# Antibody Fv design against a RidA family protein

The target, a RidA family protein from Actinomycetota: MVQPAGHYELYTTEQGWVFVSGQTGEDGDRLAPDLSAQTAQAIRNIATILEGAGASLEDVKKTTCFLANIDDFAEFNAAYARGMGTAKPARSTVGVAGLPDGALVEIEAWAFLRQ

The starting Fv: VH: QVQLVQSGAEVKKPGSSVKVSCKASGGSIRSFGVSWVRQAPGQGLEWMGWIIVFNGRTNYAQKFQGRVIITADESSNTAYMELNSLKSEDTAVYYCAKVLFLEIEGIPGGYIWVLDIWGQGTMVTVSS VL: DIVLTQTPLSLPVSLGDQASISCRSSQSLQFSEDDTPLHWYLQKPGQSPKLLIYKVSNRFSGVPDRFSGSGSGTDFTLKISRVEAEDLGVYFCSQALMDEESTFGAGTKLELK

Here is the predicted structure of the unmutated complex.
């Protein structure tokens, strides 16, 4: 189970919204060995956090995806699609100068639970 | 799509070393692993080792441990395999290939791997 | 080390034939039903090897559905339902776990009679 590494919560809630902190492809201790595996793990981490909030990937309305190398977009997109399954939220994908601990991808999510 | 292009053929004397390059395009070499596999004339395939470029972790086949060095240079998007103390038995085509790691359900940190994209091969001939 | 034994070493066929290639492992490769590190590669004459099937039965992108893989434990099979000229070459099975020694079978040459 992924734990916060600093001054933040894994998720917060407000009026039906669930705000999930950015997740890398870390399985508690280690980053997965390549971009595809890290994408899959990041999505599983999000799903686990959502479950703790009473939500699932189907409740996600928006993701923001950060790539250490934008040239990885095609491989990322394939792994993301496999990991999200039938869930298809709005998405932004951007290249960044770097990610924590040398991660290749980080994904944050906003979900909404009907009241 | 990732492509891998290798350096040209080499002729070497016994006791020398060879360094073969493997340049990636269509993707960042930092984002995947690179494995090296060789094939002696008329023979099968022999795994030599791999590198996971983003963290520099390597795994070498026991047969080549101490003679092979696999490295990468992210700025040139290129992986390298250096084989030292060459013998005539090292005459072979040397391939680089992209490693794809596949999760093992229920085993954290355990991966199956496969070679999904291969370079064109580099013939290295070791002769006296 | 895990030894992969392929049979036959040479498989003469006519175009349109069915073909079957065996790979036997010296040790069980089974972790679970879906997580077996056994793969098949094809090397056409004068070319680099190419991935054909991964994890026993999963066809890689662009591989025709006339190719199928099966097996479990120590015994694995690659089948071609209707051999075409582009299928000729040498087929290798391979096993690969992270942080373990990876090995290949000796190869099976699929060639015309």
């Amino acid at each position: 189970m992924v734990q916060p590494a600093g001054h933040y919560e894994l998720y917060t809630t407000e009026q039906g919204w669930v705000f999930v902190s950015g997740q890398t492809g870390e399985d508690g201790d280690r980053l997965a060995p390549d971009l595809s595996a890290q994408t899959a793990q990041a999505i599983r981490n999000i799903a686990t956090i959502l479950e703790g909030a009473g939500a699932s990937l189907e409740d996600v309305k928006k993701t923001t995806c950060f790539l250490a190398n934008i040239d990885d977009f095609a491989e990322f997109n394939a792994a993301y699609a496999r990991g999200m399954g039938t869930a298809k939220p709005a998405r932004s994908t951007v290249g960044v100068a770097g990610l924590p601990d040398g991660a290749l991808v980080e994904i944050e999510a906003w979900a909404f639970l009907r009241q | 799509q990732v492509q891998l292009v290798q350096s040209g053929a080499e002729v070497k004397k016994p006791g020398s070393s060879v360094k073969v390059s493997c340049k990636a395009s269509g993707g960042s070499i930092r984002s995947f692993g690179v494995s090296w596999v060789r094939q002696a004339p008329g023979q099968g395939l022999e795994w030599m080792g791999w590198i996971i470029v983003f963290n520099g972790r390597t795994n070498y086949a026991q047969k080549f441990q101490g003679r092979v060095i696999i490295t990468a240079d992210e700025s040139s998007n290129t992986a390298y395999m250096e084989l030292n103390s060459l013998k005539s038995e090292d005459t072979a085509v040397y391939y680089c290939a992209k490693v794809l790691f596949l999760e093992i359900e229920g085993i954290p940190g355990g991966y199956i791997w496969v070679l999904d994209i291969w370079g064109q091969g580099t013939m290295v001939t070791v002769s006296s | 080390d895990i030894v992969l034994t392929q049979t036959p070493l040479s498989l003469p066929v006519s175009l349109g034939d069915q073909a079957s290639i065996s790979c036997r492992s010296s040790q069980s490769l089974q972790f679970s039903e879906d997580d077996t590190p056994l793969h098949w590669y094809l090397q056409k004459p004068g070319q680099s090897p190419k991935l054909l099937i991964y994890k026993v039965s999963n066809r890689f992108s662009g591989v025709p559905d006339r190719f199928s893989g099966s097996g479990s434990g120590t015994d694995f099979t690659l089948k071609i339902s209707r051999v075409e000229a582009e299928d000729l070459g040498v087929y290798f099975c391979s096993q690969a776990l992270m942080d373990e020694e990876s090995t290949f079978g000796a190869g099976t040459k699929l060639e015309l009679k």

The site combines a target loop and helix spanning Asp27 to Arg44, an acidic patch around Asp71, Asp72 and Glu75, and a loop carrying Gly102 and Leu104. The antibody meets it mainly through its heavy-chain CDRs. Numbering is sequential along each chain, and antibody residues are marked heavy or light. All structures and outcomes here are computed predictions, not laboratory measurements.

Candidate 1. Heavy Leu100Gln replaces a residue that only grazes target Asp34, Ser36 and Glu75. The variant is predicted to roughly keep the affinity of the starting design, which remains the running best. Glutamine makes the same faint contacts, suggesting that the leucine contributes little.

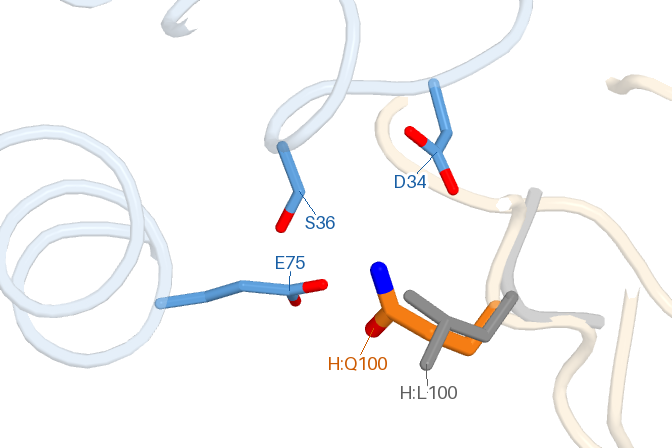
Heavy Leu100Gln beside target Asp34, Ser36 and Glu75, with the old side chain gray, the new one orange and target residues blue. Dashes in these pictures mark polar contacts in a single prediction; the description keeps to bonds found in a majority of the models.

Candidate 2. Heavy Phe32Lys replaces a ring that brushes target Asp34. Predicted binding improves, and this becomes the running best. Lysine forms salt bridges with target Asp72 and Glu75, while heavy Ser31 gains contact with target Leu104. A positive charge probably suits this acidic patch better than an underused ring.

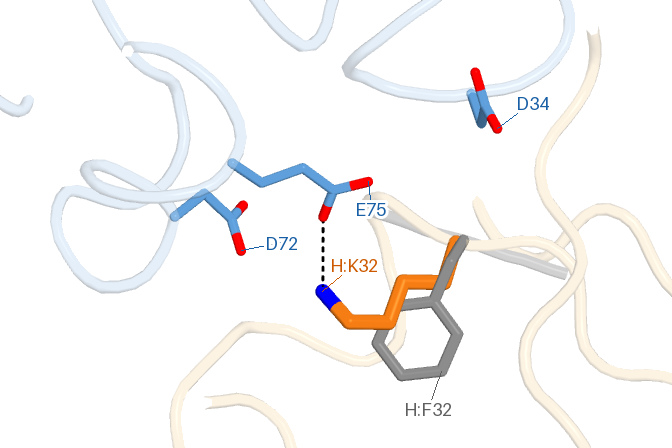
Heavy Phe32Lys with target Asp34, Asp72 and Glu75.

Candidate 3. Heavy Gly27Arg adds a side chain where glycine lightly touches target Asp71 and Asp72. The result is weaker predicted binding. The arginine backbone hydrogen-bonds to target Asn69, but no salt bridge forms, and heavy Ser28 loses its backbone hydrogen bond to target Asp72. The loop may need glycine's small size or flexibility.

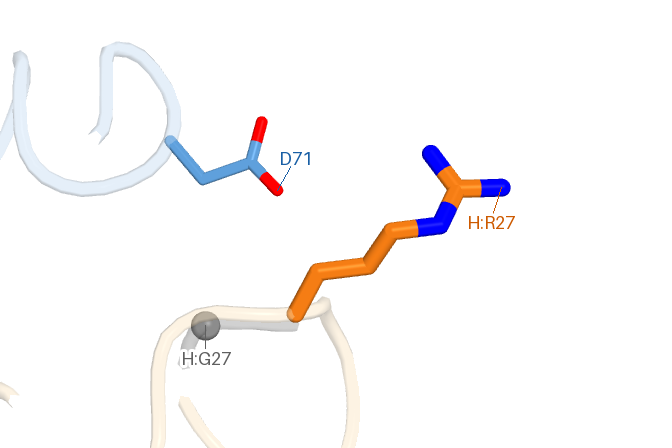
Heavy Gly27Arg near target Asp71, with the old binder laid onto the new pose.

Candidate 4. Heavy Gly27Ala and Leu100Glu change residues at the fringes of target Asp71 and Asp72, and of Asp34 and Ser36, respectively. The variant is expected to lose a great deal of affinity. Alanine makes no lasting contact, and glutamate sits near the like-charged target Asp34. Heavy Ser28 loses its hold on target Asn69 and Asp72, although light Asp99 gains a salt bridge with target Arg30. Repulsion and a disturbed loop could both contribute.

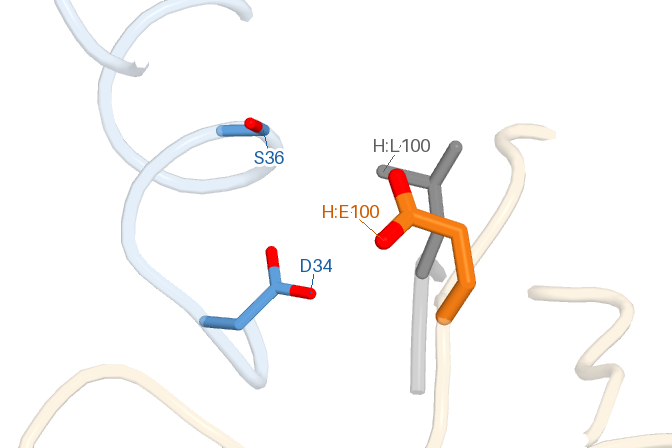
Heavy Leu100Glu with target Asp34 and Ser36.

Candidate 5. Heavy Glu103Asp shortens an acid that pairs with target Arg44 but lies near Asp27, and heavy Tyr111Arg replaces a ring resting on target Pro33. Modelled binding suffers. Aspartate keeps the salt bridge and touches target Ala40, while arginine finds no stable partner. The lost proline contact is a plausible cause, though the replacements are not separated.

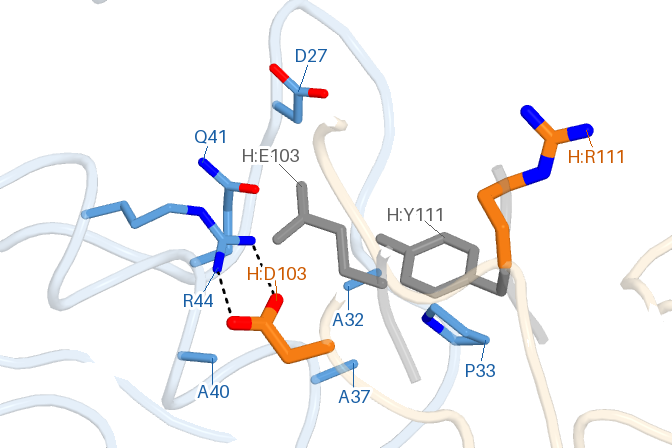
Heavy Glu103Asp and Tyr111Arg with target Asp27, Pro33, Ala40 and Arg44.

Candidate 6. Heavy Arg30Leu replaces a side chain that hydrogen-bonds to the target Gly102 backbone and lies against Leu104. This produces weaker computed binding. Leucine keeps the nonpolar contact but cannot make the hydrogen bond, and heavy Phe101 loses its backbone bond to target Asp34. Arginine's polar tip appears to matter.

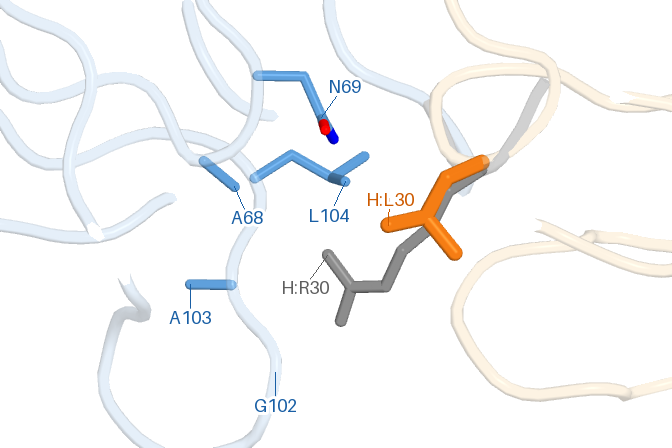
Heavy Arg30Leu with target Gly102, Ala103 and Leu104.

Candidate 7. Heavy Tyr111Leu changes the ring against target Pro33. The variant is predicted to lose affinity. Leucine still touches the proline, and heavy Glu103 gains contact with target Ala40, so the contacts alone do not explain the loss. A flat aromatic face may fit proline better.

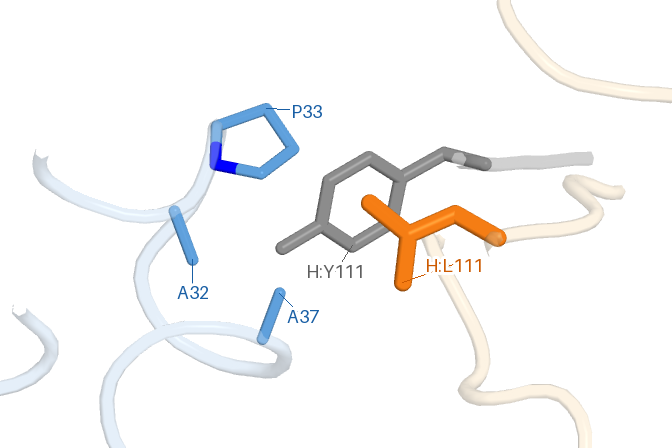
Heavy Tyr111Leu with target Ala32, Pro33 and Ala37.

Candidate 8. Heavy Gly27Tyr places a ring at the glycine bordering target Asp71 and Asp72. Predicted binding suffers. Tyrosine makes no persistent contact, heavy Lys32 trades target Asp72 for Asp34, and heavy Ser28 again loses its backbone bond to target Asp72. That bond disappears in all three candidates that replace this glycine, suggesting that a side chain here unsettles the loop.

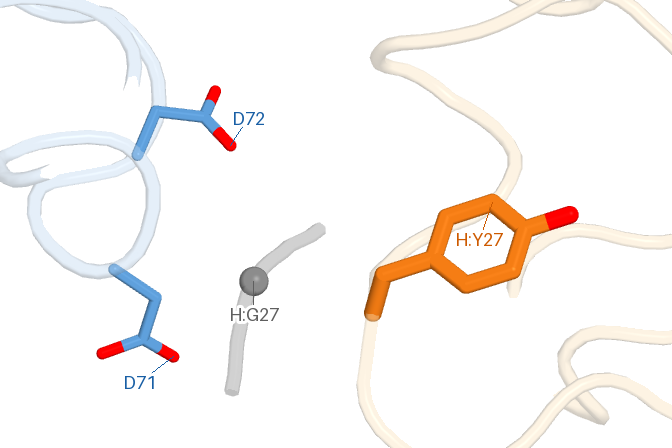
Heavy Gly27Tyr with target Asp71 and Asp72.

Candidate 9. Heavy Phe54Leu replaces a ring spanning target Leu31, Pro33 and Leu104, while heavy Leu100Tyr enlarges a residue skimming target Asp34 and Ser36. The pair produces much weaker predicted binding. Heavy Leu54 reaches only target Leu104, while the tyrosine meets target Ser36 and hydrogen-bonds to Arg82. Reduced hydrophobic coverage may be responsible, but this candidate cannot apportion the loss.

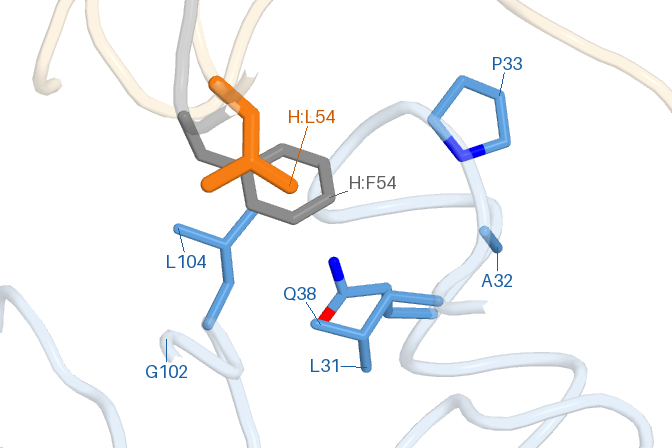
Heavy Phe54Leu with target Leu31, Pro33 and Leu104.

Candidate 10. Heavy Lys32His changes the partner of target Asp72 and Glu75, and heavy Phe101Ile replaces a ring against target Pro33 and Asp34. The variant is expected to lose affinity sharply. Isoleucine adds contacts with target Ser36 and Ala37, but histidine, usually uncharged, forms neither salt bridge. Heavy Ser28, Arg30 and Ser31 also lose contacts. A loosened CDR-H1 is a plausible cause, though neither replacement is isolated.

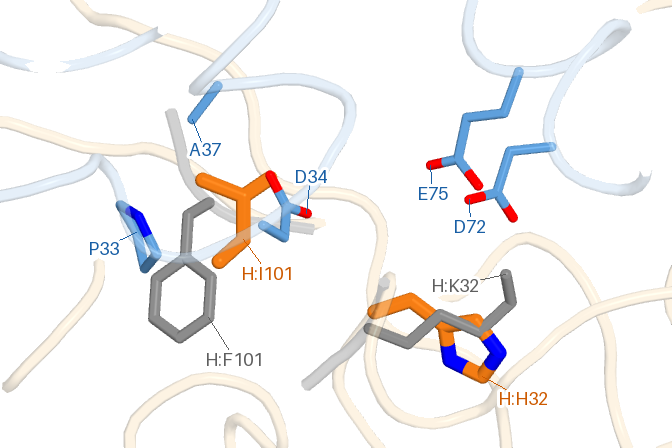
Heavy Lys32His and Phe101Ile with target Pro33, Asp34, Asp72 and Glu75.

Candidate 11. Heavy Ser31Gly removes a side chain that hydrogen-bonds to target Asp72 and touches Leu104, while heavy Ile107Ser changes a residue with no stable target contact. Modelled binding improves, and both replacements enter the running best. Glycine keeps the backbone hydrogen bond with target Leu35, and the new serine remains unengaged. Heavy Ser28 gains a hydrogen bond to target Asp72, and heavy Val2 meets target Glu75. However, the salt bridges from heavy Lys32 to target Asp72 and heavy Lys98 to target Glu75 disappear, as does the heavy Phe101 backbone bond. The contacts do not clearly explain the gain or assign it to either replacement.

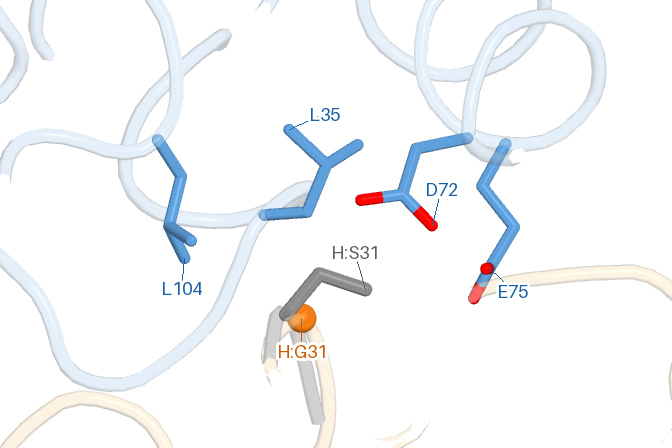
Heavy Ser31Gly with target Leu35, Asp72, Glu75 and Leu104.

Candidate 12. Heavy Gly31Asn enlarges the residue backbone-bonded to target Leu35, and heavy Pro108Ile replaces a proline grazing target Asp27. The result is far weaker computed binding. Asparagine adds hydrogen bonds to target Asp72 and Glu75, and isoleucine settles against target Asp27, but heavy Ser28 loses its Asn69 contact and its backbone bond to Asp72. Crowding in CDR-H1 or the loss of proline's rigidity could outweigh the additions.

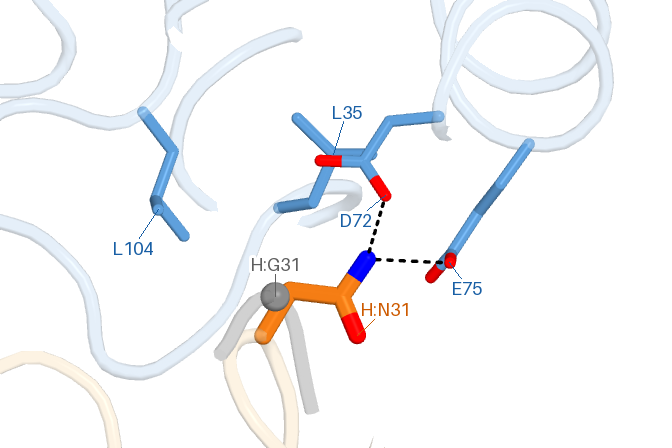
Heavy Gly31Asn with target Leu35, Asp72 and Glu75.

Candidate 13. Heavy Ser28Thr adds a methyl group to a residue that touches target Asn69 and hydrogen-bonds to Asp72 through both backbone and side chain. The variant is predicted to gain affinity and becomes the running best. Threonine keeps these interactions and also nestles against target Asp72, probably improving the fit without sacrificing the hydroxyl.

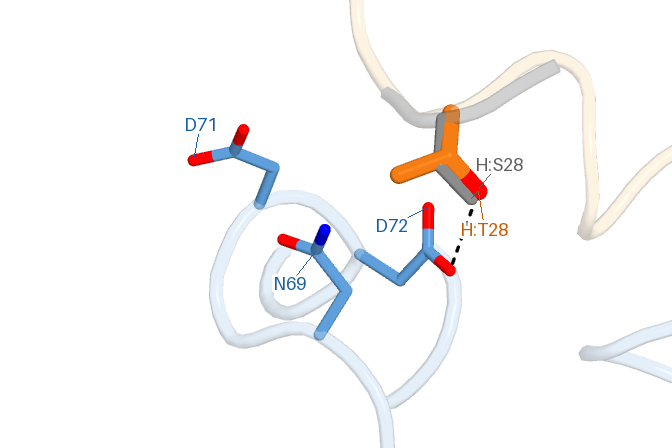
Heavy Ser28Thr with target Asn69, Asp71 and Asp72.

Candidate 14. Heavy Gly31Ser restores serine beside target Leu35, and heavy Phe54Tyr adds a hydroxyl to the ring over target Leu31, Pro33 and Leu104. Predicted binding suffers. Serine regains its bond to target Asp72, while tyrosine hydrogen-bonds to the target Leu31 and Ala32 backbone but leaves Leu104. The added polar contacts may not repay the lost hydrophobic one, although either replacement could be responsible.

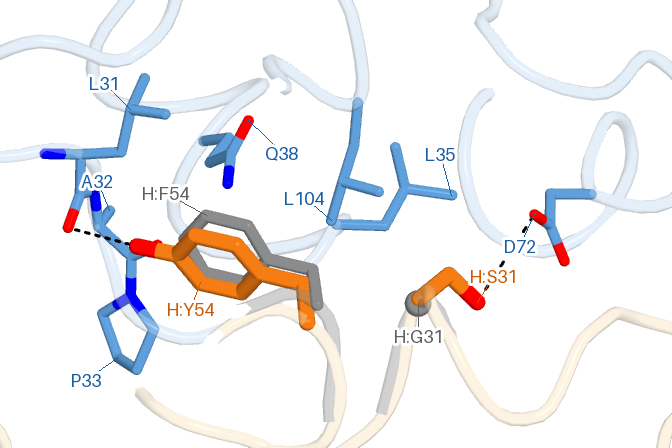
Heavy Gly31Ser and Phe54Tyr with target Leu31, Ala32, Pro33, Leu35, Asp72 and Leu104.

Candidate 15. Heavy Phe54Lys swaps the ring on target Leu31, Pro33 and Leu104 for a charged chain. This produces much weaker modelled binding. Lysine only skims target Leu31 and Gly102, and heavy Thr28 loses both hydrogen bonds to target Asp72. A flexible, charged side chain seems poorly matched to this nonpolar surface.

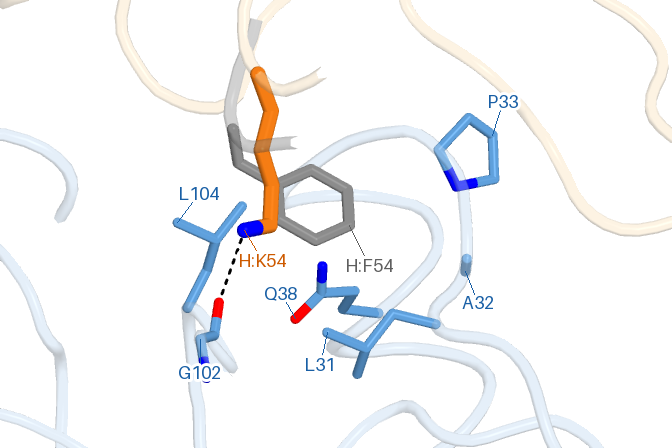
Heavy Phe54Lys with target Leu31, Pro33, Gly102 and Leu104.

Candidate 16. Heavy Phe54Leu, now alone, replaces the same ring across target Leu31, Pro33 and Leu104. The variant is expected to lose much of its affinity. Leucine again reaches only target Leu104, and heavy Arg30 loses its bond to target Gly102. Hydrophobicity without the ring's breadth appears insufficient, which could also account for candidate 9.

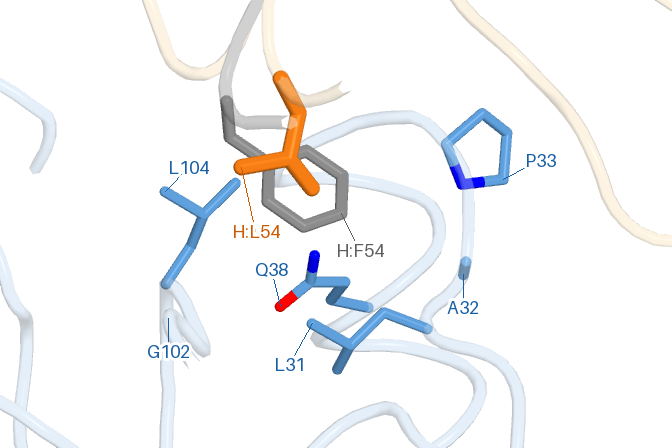
Heavy Phe54Leu with target Leu31, Pro33 and Leu104.

Candidate 17. Heavy Phe101Leu replaces the ring lying on target Pro33 and Asp34. Computed binding suffers. Leucine keeps both contacts, but heavy Gly109 loses its backbone hydrogen bond to target Asp27. The ring may help position CDR-H3, though the contacts leave the cause uncertain.

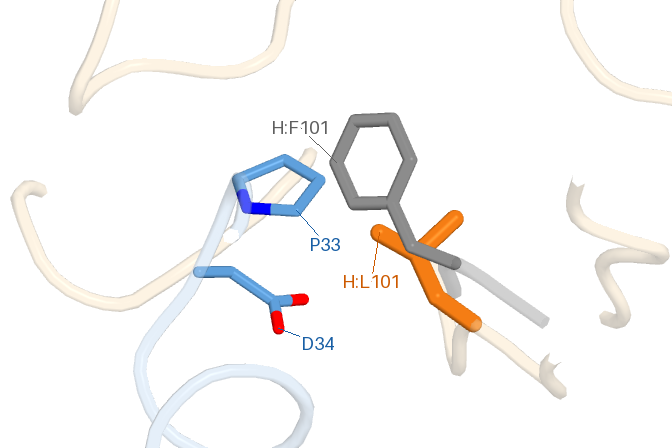
Heavy Phe101Leu with target Pro33 and Asp34.

The overall best is candidate 13, carrying heavy Ser28Thr, Ser31Gly, Phe32Lys and Ile107Ser. It is predicted to bind far better than the start, with a confidently modelled interface.

Its sequence: VH: QVQLVQSGAEVKKPGSSVKVSCKASGGTIRGKGVSWVRQAPGQGLEWMGWIIVFNGRTNYAQKFQGRVIITADESSNTAYMELNSLKSEDTAVYYCAKVLFLEIEGSPGGYIWVLDIWGQGTMVTVSS VL: DIVLTQTPLSLPVSLGDQASISCRSSQSLQFSEDDTPLHWYLQKPGQSPKLLIYKVSNRFSGVPDRFSGSGSGTDFTLKISRVEAEDLGVYFCSQALMDEESTFGAGTKLELK

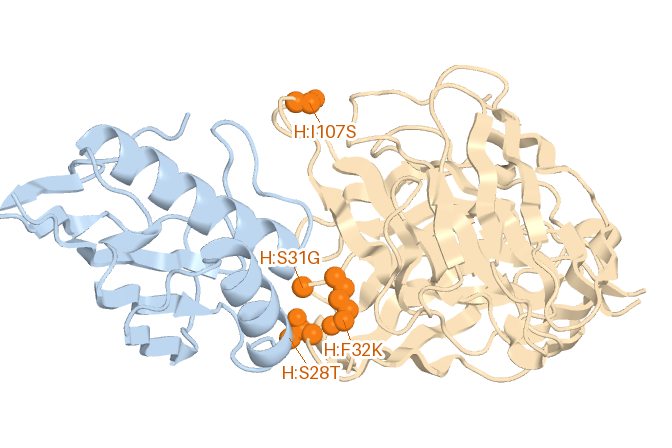
The final complex, with the target pale blue, the binder pale orange and side chains that differ from the start shown as orange spheres.

The predictions favor aromatic rings around target Pro33: heavy Phe54, which also covers target Leu31 and Leu104, together with heavy Phe101 and Tyr111. At the acidic patch, they favor heavy Thr28 against target Asn69 and Asp72, and heavy Lys32 paired with target Glu75. Heavy Arg30 supplies a hydrogen bond to target Gly102, and heavy Glu103 supplies a counter-charge for target Arg44. Glycine is preferred at heavy 27 and, less certainly, at heavy 31, whose backbone meets target Leu35.

The predictions argue against leucine in place of any of the three rings or heavy Arg30, lysine at heavy 54, and bulk at heavy 27. An acid at heavy 100, near target Asp34, is also suspect, though it is never tested alone. Extra hydrogen bonds do not reliably help when existing contacts are lost with them.